The target was an HD domain-containing protein from Pedobacter.

Target sequence: MNTKTPINVHDSGKGMFNTRSGLLVDFNNPKAEMIISEDIAHALSRICRFGGHTLGHYSVAAHSLLVAALAPEGMKLEALMHDAAEAYVGDVIKPLKNLLGEVYESIEHAFESVIIEKYYLDGQLLKEIKKYDRCALEMEHAAYIKDDLSAYHHIHSLIVSEIGGNFQQYQLPEIFMCQLDKYQQQRLRNMEAPDNIYFI

Starting nanobody, numbered sequentially along the chain: QVQLQESGGGLVQPGGSLRLSCAASGSTISDFFAGWYRQDPGKGRELVALILPNDRIIYAGSVKGRFTISRDNAKNTVYLEMSSLKPEDTAVYYCNAFTTGREGSYRSFWGQGTQVTVSS

This is the structural model for those sequences.
């Protein structure tokens, strides 16, 4: 795709947007070929949780890794990808989202639907992820809004354990991609093996 | 207030075994996250093993297959069974219990630590 146009050319496309990779995304009609994992990993690593009101930097990518660390083995792919649409529509805090209403929510759902289909995410497992997402939220609020050092250590330790090593925020795009590949391969192996995780 | 008391640390030869215990008092911790962290001098604490409220268990990669965490809710106690111990397992081991509740009720409690030394 040609990227000659400067950033933020909203009126020319009526909801068109160039991503970091140069792909042109249509907010009115998102399609699978407009969405790639590299753009998701890049954007989620730069989008701050809690509208950016944390003491230090804490990204949606880090949040996604924490939810994956908390989630059972059979739903880590869904955990990692549960907020992937935010790479396109942003992480809008709940009070503001409620005020924006159905226009914003329909666009968000359109991206969610395309991502679910492209990555073969299971809708029932995505519902089950919500309890791990709430657990992560409470730890994150304690750590990054209330500055609780123990909560910070718990979050960091869980992510380190999940990814198999220490990390810095700038490394999260590559780490996110690595974990995505790992969980996709685990899903493929589980589909080939007769065990209860896949069929329950 | 939850109070945690570790026991079972000590000096052991490489290849040996130890069993750490963490007795909780003040409140039950049966529905908490509960586990063990360890700390080398001059470094931060790292997770060793954690039991989640739904009884799922997370191990650090460096101890998987050698350590076993368990909990006895009747005794309000968490255990770490350590086997095939290596010099790099030498550290102060801390028991931790924390809870996340509805309405933002995160709370975390630490023991004072117990020394494990694996002589090379």
């Amino acid at each position: 795709m040609n990227t000659k146009t400067p950033i933020n050319v909203h009126d020319s496309g009526k909801g068109m947007f160039n991503t970091r990779s140069g792909l042109l995304v249509d907010f009115n009609n998102p399609k699978a070929e407009m969405i790639i994992s590299e753009d998701i990993a890049h954007a989620l690593s730069r989008i701050c949780r809690f509208g950016g009101h944390t003491l230090g930097h804490y990204s949606v990518a880090a949040h996604s890794l924490l939810v994956a660390a908390l989630a059972p083995e059979g739903m880590k792919l869904e955990a990692l990808m549960h907020d992937a649409a935010e790479a396109y529509v942003g992480d809008v805090i709940k009070p503001l989202k409620n005020l924006l209403g159905e226009v914003y929510e329909s666009i968000e759902h359109a991206f969610e639907s395309v991502i679910i289909e492209k990555y073969y995410l299971d809708g029932q497992l995505l519902k089950e992820i919500k309890k791990y997402d709430r657990c992560a939220l409470e730890m994150e609020h304690a750590a990054y809004i209330k500055d609780d050092l123990s909560a910070y250590h718990h979050i960091h330790s869980l992510i380190v354990s999940e990814i198999g090593g220490n990390f810095q925020q700038y490394q999260l795009p590559e780490i996110f991609m690595c974990q995505l590949d790992k969980y996709q391969q685990q899903r493929l192996r589980n589909m080939e093996a007769p065990d209860n995780i896949y069929f329950i | 207030q939850v109070q945690l008391q570790e026991s079972g640390g000590g000096l052991v030869q490489p290849g040996g075994s130890l069993r750490l215990s963490c007795a909780a008092s003040g409140s039950t911790i049966s529905d908490f996250f509960a586990g063990w962290y360890r700390q080398d001098p001059g470094k931060g604490r790292e997770l060793v093993a954690l039991i989640l409220p739904n009884d799922r268990i997370i191990y650090a990669g460096s101890v998987k297959g050698r350590f076993t965490i368990s909990r006895d809710n009747a005794k309000n106690t968490v255990y770490l069974e350590m086997s095939s111990l290596k010099p790099e397992d030498t550290a102060v081991y801390y028991c931790n219990a924390f809870t996340t509740g509805r309405e933002g009720s995160y709370r975390s409690f630490w023991g004072q630590g117990t020394q494990v030394t694996v002589s090379s």

All structures and outcomes described here were predicted computationally, and none was verified by experiment.

## Variant 1: Gly104→His

Gly104→His, in the binder's CDR3, left computed binding essentially unchanged from the reference, the best design so far and at this point the starting nanobody. The glycine had only grazed target Glu138 and Lys146, and histidine merely brushed Glu138, while binder Thr100 lost its packing against that residue. The added ring found no close partner, and the mutation was not kept.

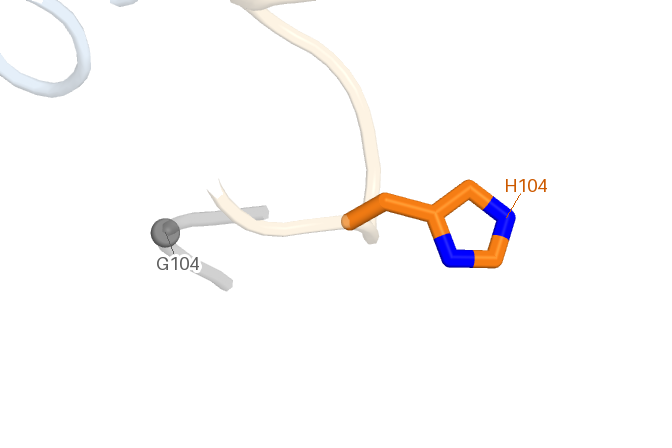
Gly104→His, with the old binder overlaid on the new pose and no target residue near enough to draw; close-ups show old side chains in gray, new ones in orange and target residues in blue. The close-ups each come from a single predicted structure, whose polar contacts are dashed; a bond that most other predictions lack is treated as absent in the text.

## Variant 2: Tyr106→Arg

With Tyr106→Arg, also in CDR3, computed binding went down sharply. The tyrosine had packed against target Ala142, Asp148, Ala151 and His154, and hydrogen-bonded to His154 and the backbone of Ala151. The variant could not be placed reliably on the target, so its contacts were unknown. A flexible, charged chain was probably a poor substitute for the ring, and tyrosine stayed.

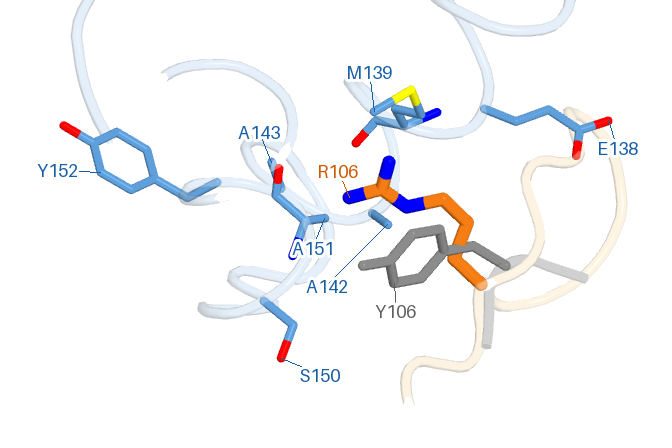
Tyr106→Arg overlaid on the reference pose, near target Met139, Ala142 and Ala151.

## Variant 3: Tyr106→Gln

Tyr106→Gln also sent computed binding far down, and again no dependable pose emerged. Glutamine is neutral and can form hydrogen bonds, but it lacks the broad face that tyrosine laid against the target's alanines. Hydrogen-bonding capacity alone seemed insufficient, and the reference stood.

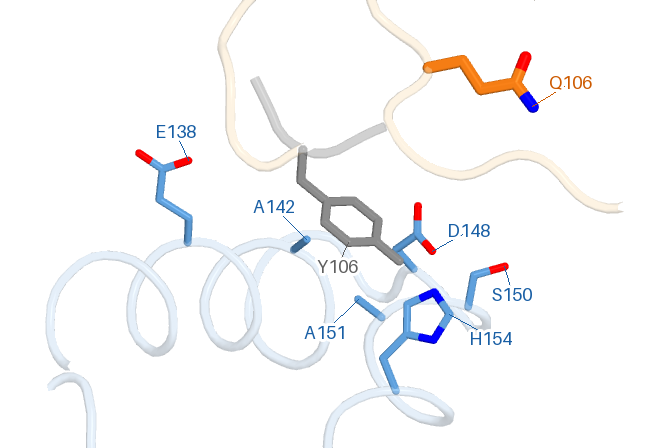
Tyr106→Gln overlaid on the reference pose, near target Ala142, Asp148, Ala151 and His154.

## Variant 4: Asn96→Ser

Computed binding went up with Asn96→Ser, at the base of CDR3. Both side chains hydrogen-bonded to target His154, but in the variant that histidine lost its hydrogen bond from binder Tyr37 and its packing with binder Tyr106. These losses did not account for a gain, although the shorter serine may have fitted more easily in a crowded spot. This variant became the reference.

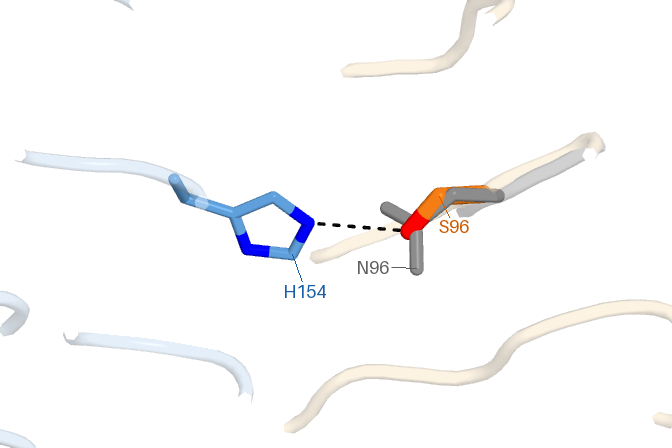
Asn96→Ser beside target His154.

## Variant 5: Tyr106→Asn

Tyr106→Asn brought computed binding down steeply. In the new reference, tyrosine packed against target Met139, Ala142, Asp148 and Ala151 and retained both hydrogen bonds. The asparagine variant yielded no trustworthy pose, plausibly because a short amide could not span these residues, and it was discarded.

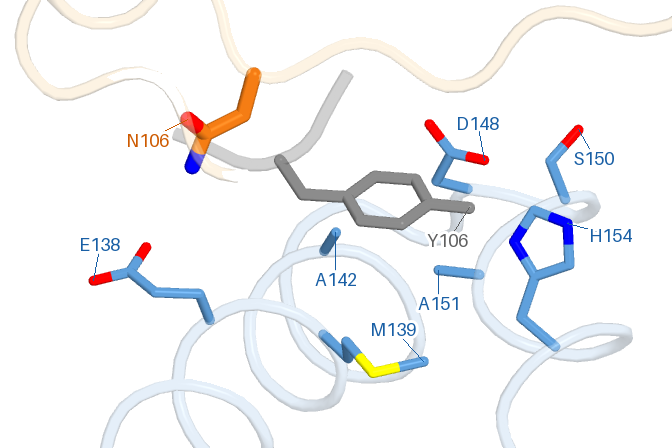
Tyr106→Asn overlaid on the reference pose, near target Met139, Ala142, Ala151 and His154.

## Variant 6: Ser105→Arg

Ser105→Arg, in CDR3, made no appreciable difference to computed binding. Serine and arginine alike made only glancing contact with target Glu138. Despite their opposite charges, arginine and glutamate formed no salt bridge, and serine was retained.

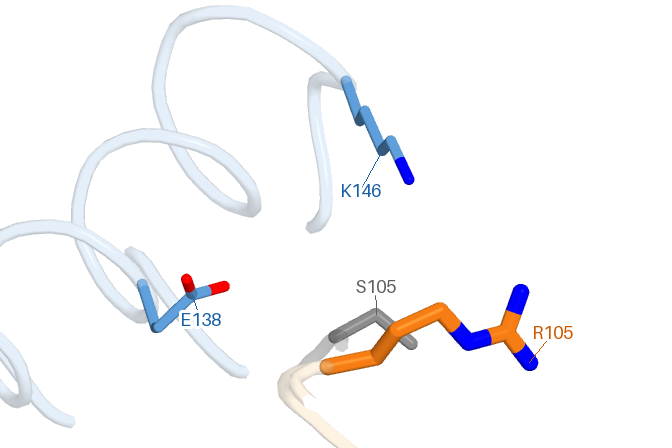
Ser105→Arg with target Glu138 and Lys146.

## Variant 7: Asn54→Asp

Asn54→Asp, in CDR2, made computed binding go up. The asparagine, hydrogen-bonded to target Tyr132 in the starting design, by now only skimmed it, and aspartate did the same. Direct contacts therefore left the gain unexplained, though the negative charge may have been attracted to target Lys131, next to Tyr132 in the helix. Asp54 joined Ser96 in the reference.

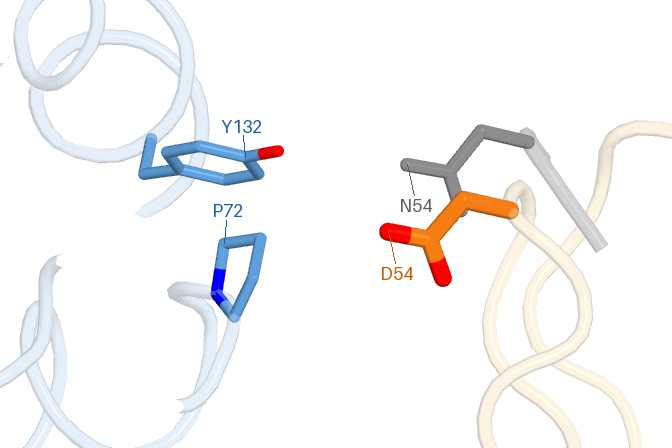
Asn54→Asp with target Pro72 and Tyr132.

## Variant 8: Arg56→His

Computed binding went up with Arg56→His, also in CDR2. Arginine had hydrogen-bonded to the backbone of target Leu70 and Ala71 and packed on Pro72, but it lay near the like charge of target Lys76. Histidine kept the bond to Leu70 and packed against Ala71 and Pro72.

Nearby, binder Asp54 gained a salt bridge with target Lys131 and a hydrogen bond to Tyr132, against which binder Leu52 now packed. Binder Phe33 and Thr100 lost their packing on target Leu70 and Cys135, respectively. A compact, largely neutral ring probably relieved the repulsion and let CDR2 settle against the target. His56 was carried forward in the new reference.

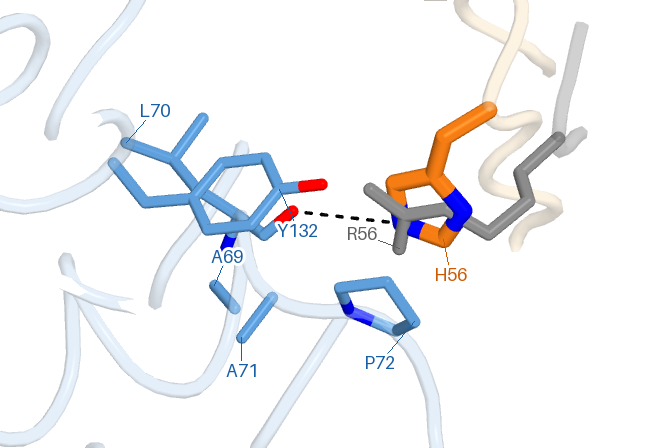
Arg56→His with target Leu70, Ala71, Pro72 and Tyr132.

## Variant 9: Asp54→Asn

The reversion Asp54→Asn drove computed binding far down. Asparagine preserved the hydrogen bond to target Tyr132, but lost the packing against it and the salt bridge with target Lys131. Since the two side chains are almost the same size, the charge was the likely cause. The effect exceeded the earlier gain at this position, suggesting that aspartate mattered more once His56 was present and the salt bridge had formed. Asp54 remained.

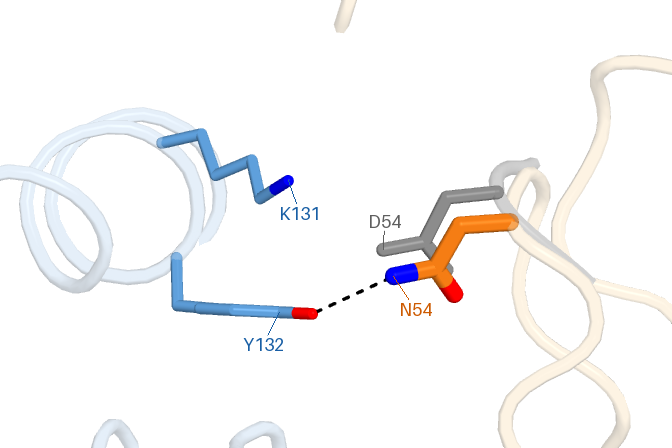
Asp54→Asn with target Lys131 and Tyr132.

## Variant 10: Arg102→Gly

After Arg102→Gly, in CDR3, computed binding stayed about level. Arginine had only brushed target Glu138, and glycine made no lasting contact. That so large a side chain could be removed without evident cost suggested a peripheral position. The reference was unchanged.

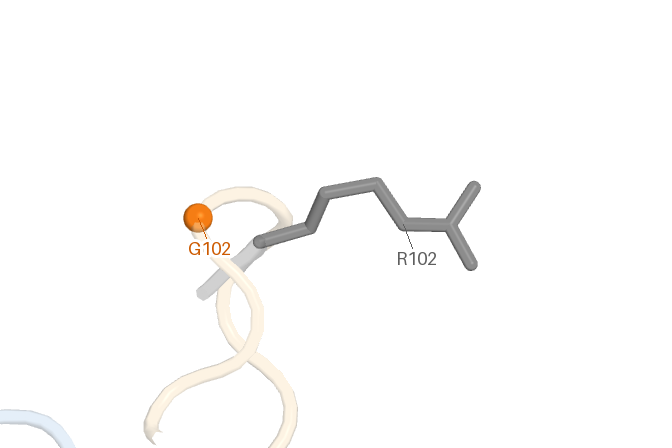
Arg102→Gly, with no target residue near enough to draw.

## Variant 11: Tyr106→Asn

Tyr106→Asn, now made alongside Asp54 and His56, again took computed binding far down. This time a pose was obtained, in which asparagine touched target Ala142 and hydrogen-bonded to the backbone of Glu138, but reproduced none of tyrosine's contacts with Met139, Asp148, Ala151 or His154.

Hydrogen bonds shifted elsewhere too: binder Tyr37 and Ser108 replaced Ser96 at target His154, the backbone of binder Arg45 reached target Ser157, and binder Gly104 and Ser108 released target Glu138 and Ser150, respectively. The new bonds apparently could not compensate for the missing ring, and the variant was dropped.

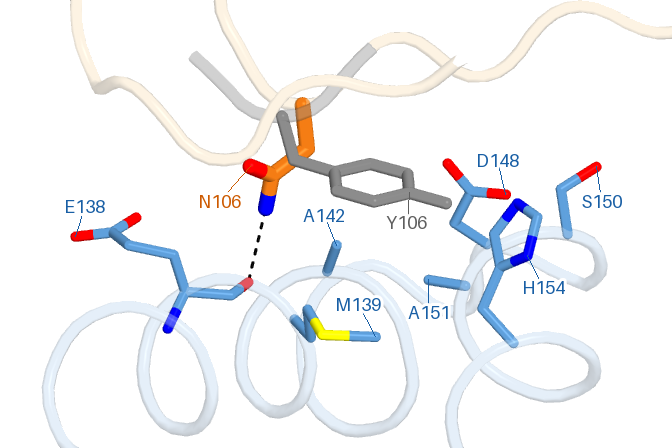
Tyr106→Asn with target Glu138, Met139, Ala142, Ala151 and His154.

## Variant 12: Tyr106→Val

Computed binding went down with Tyr106→Val, though less severely than with the polar replacements. Valine still packed against target Met139, Ala142 and Ala151, but lost the contact with Asp148 and both of tyrosine's hydrogen bonds. The backbone of binder Glu103 and Gly104 gained bonds to target Lys146 and Ala142, respectively, and binder Tyr37 bonded to target His154, while binder Ser96 and Ser108 each lost a bond. Nonpolar packing thus seemed to supply part of tyrosine's contribution, with its reach and hydroxyl supplying more. Tyrosine was kept.

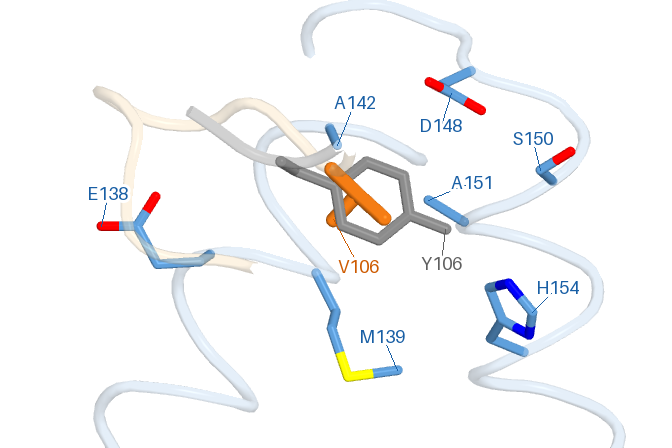
Tyr106→Val with target Met139, Ala142, Asp148 and Ala151.

## Variant 13: Tyr106→Glu

Under Tyr106→Glu, computed binding went down a long way. Glutamate held no stable contact with the target, and the hydrogen bonds of binder Gly104 and Ser108 disappeared, although binder Phe33, Tyr37 and Phe98 each gained a contact. A carboxylate was probably ill suited to a partly nonpolar site flanked by target Glu138 and Asp148. The mutation was rejected.

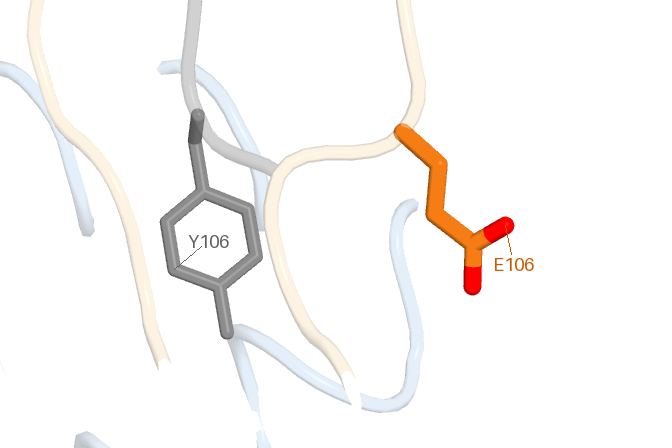
Tyr106→Glu, with the old binder overlaid on the new pose and no target residue near enough to draw.

## Variant 14: Leu52→Ser

Leu52→Ser, in CDR2, caused computed binding to go down. Leucine had packed against target Tyr132, whereas serine made no persistent contact. Binder Phe33 regained its packing on target Leu70, but binder Tyr106 lost its bond to the backbone of target Ala151. Serine was presumably too small and polar to cover the Tyr132 ring, and leucine stayed.

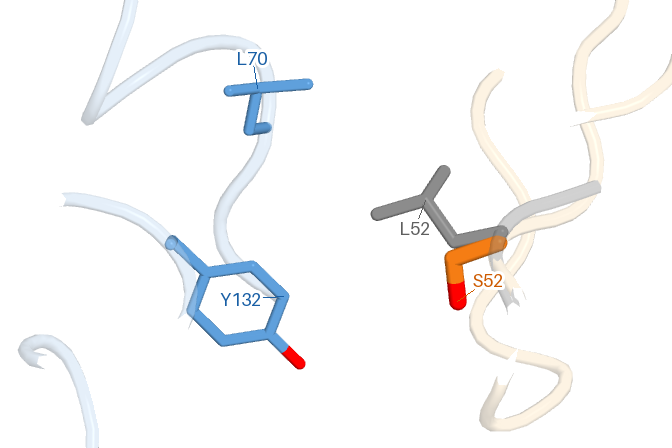
Leu52→Ser with target Leu70 and Tyr132.

## Variant 15: Tyr106→Gly

Computed binding went down heavily with Tyr106→Gly. In place of tyrosine's packing and hydrogen bonds, glycine made only faint contact with target Glu138, Ala142 and Lys146. Binder Phe98, Thr100 and Ser108 also lost contacts, while Phe33 and Tyr37 gained some. Removing the side chain likely both emptied the site and loosened CDR3, and the variant was set aside.

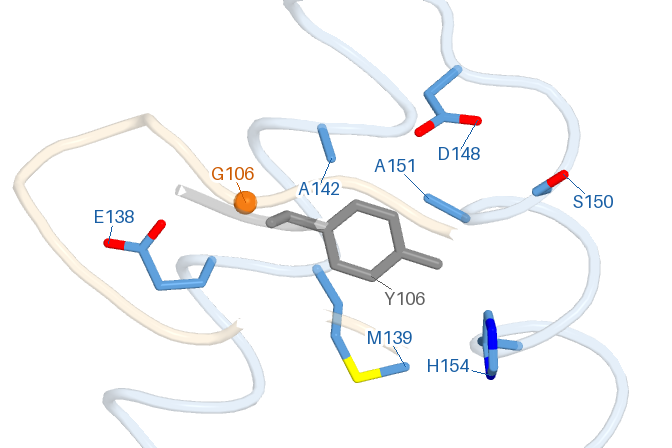
Tyr106→Gly with target Glu138, Met139, Ala142 and His154.

## Variant 16: Glu103→Tyr

Glu103→Tyr, in CDR3, left computed binding much as it was. Glutamate had scarcely reached target Glu138, whereas tyrosine hydrogen-bonded to it through its own backbone and packed against target His141. These additions brought no clear benefit, perhaps because they lay at the edge of the interface, and the mutation was not adopted.

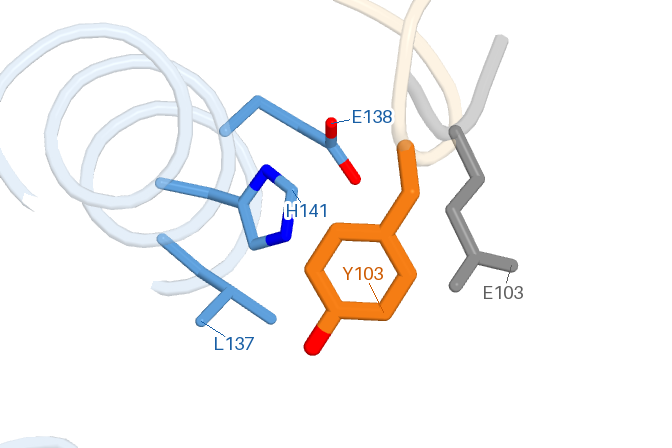
Glu103→Tyr with target Leu137, Glu138 and His141.

## Variant 17: His56→Leu

With His56→Leu, computed binding went down. Leucine kept the packing on target Pro72 but lost that on Ala71, along with the hydrogen bond to the Leu70 backbone. Binder Leu52 also shifted from target Tyr132 to Leu70. Since leucine, like histidine, avoids arginine's charge, removing that charge seemed to be only part of the advantage, and the polar ring probably helped to position CDR2. His56 was retained.

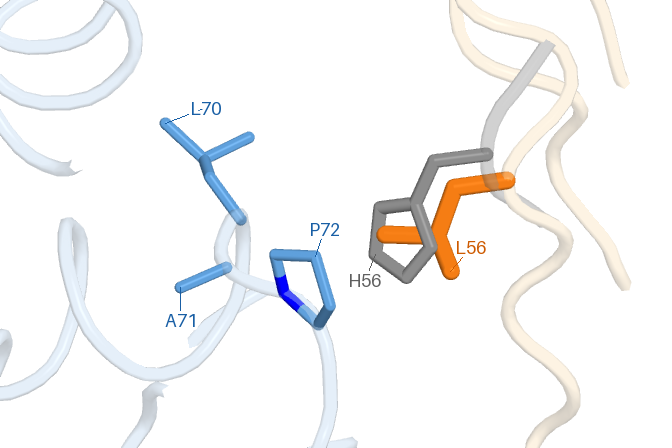
His56→Leu with target Leu70, Ala71 and Pro72.

## The resulting design

The best design overall was variant 8, which carried Asn54→Asp + Arg56→His + Asn96→Ser. Its computed binding was far above that of the starting nanobody, and its interface was predicted with confidence.

Final sequence: QVQLQESGGGLVQPGGSLRLSCAASGSTISDFFAGWYRQDPGKGRELVALILPDDHIIYAGSVKGRFTISRDNAKNTVYLEMSSLKPEDTAVYYCSAFTTGREGSYRSFWGQGTQVTVSS

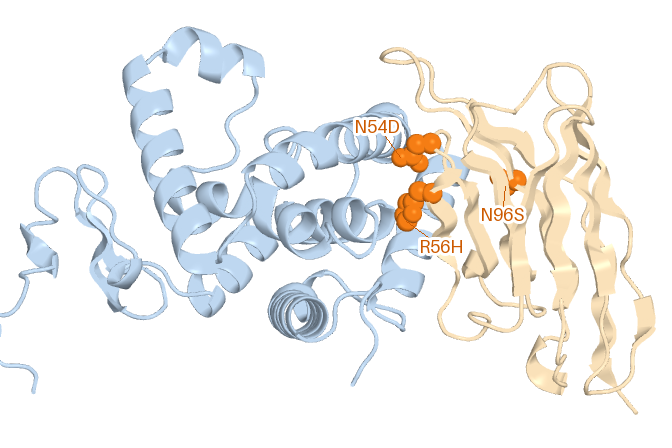
The final complex, with the target in pale blue, the binder in pale orange and the side chains that differ from the start as orange spheres.

## What the target wanted from a binder

In CDR3, the predictions favored tyrosine at position 106, packing against target Met139, Ala142, Asp148 and Ala151 while hydrogen-bonding to His154 and the Ala151 backbone. Every replacement lowered computed binding, valine least, although no other aromatic residue was tried. At position 96, the small hydroxyl side chain of serine was preferred to asparagine as a partner for target His154.

In CDR2, they favored a nonpolar leucine at 52 against target Tyr132, a negatively charged aspartate at 54 for target Lys131, and a compact, hydrogen-bonding histidine at 56 beside target Leu70 to Pro72. Binder Phe33, Phe98 and framework residues such as Tyr37 and Trp110 added further modelled contacts, but were never varied.

The choices to avoid, according to the predictions, were charged, small or amide side chains at 106, serine at 52, loss of the charge at 54, and either arginine or a purely nonpolar leucine at 56. Single mutations at binder positions 102 to 105 made little difference to computed binding, even when they added contacts.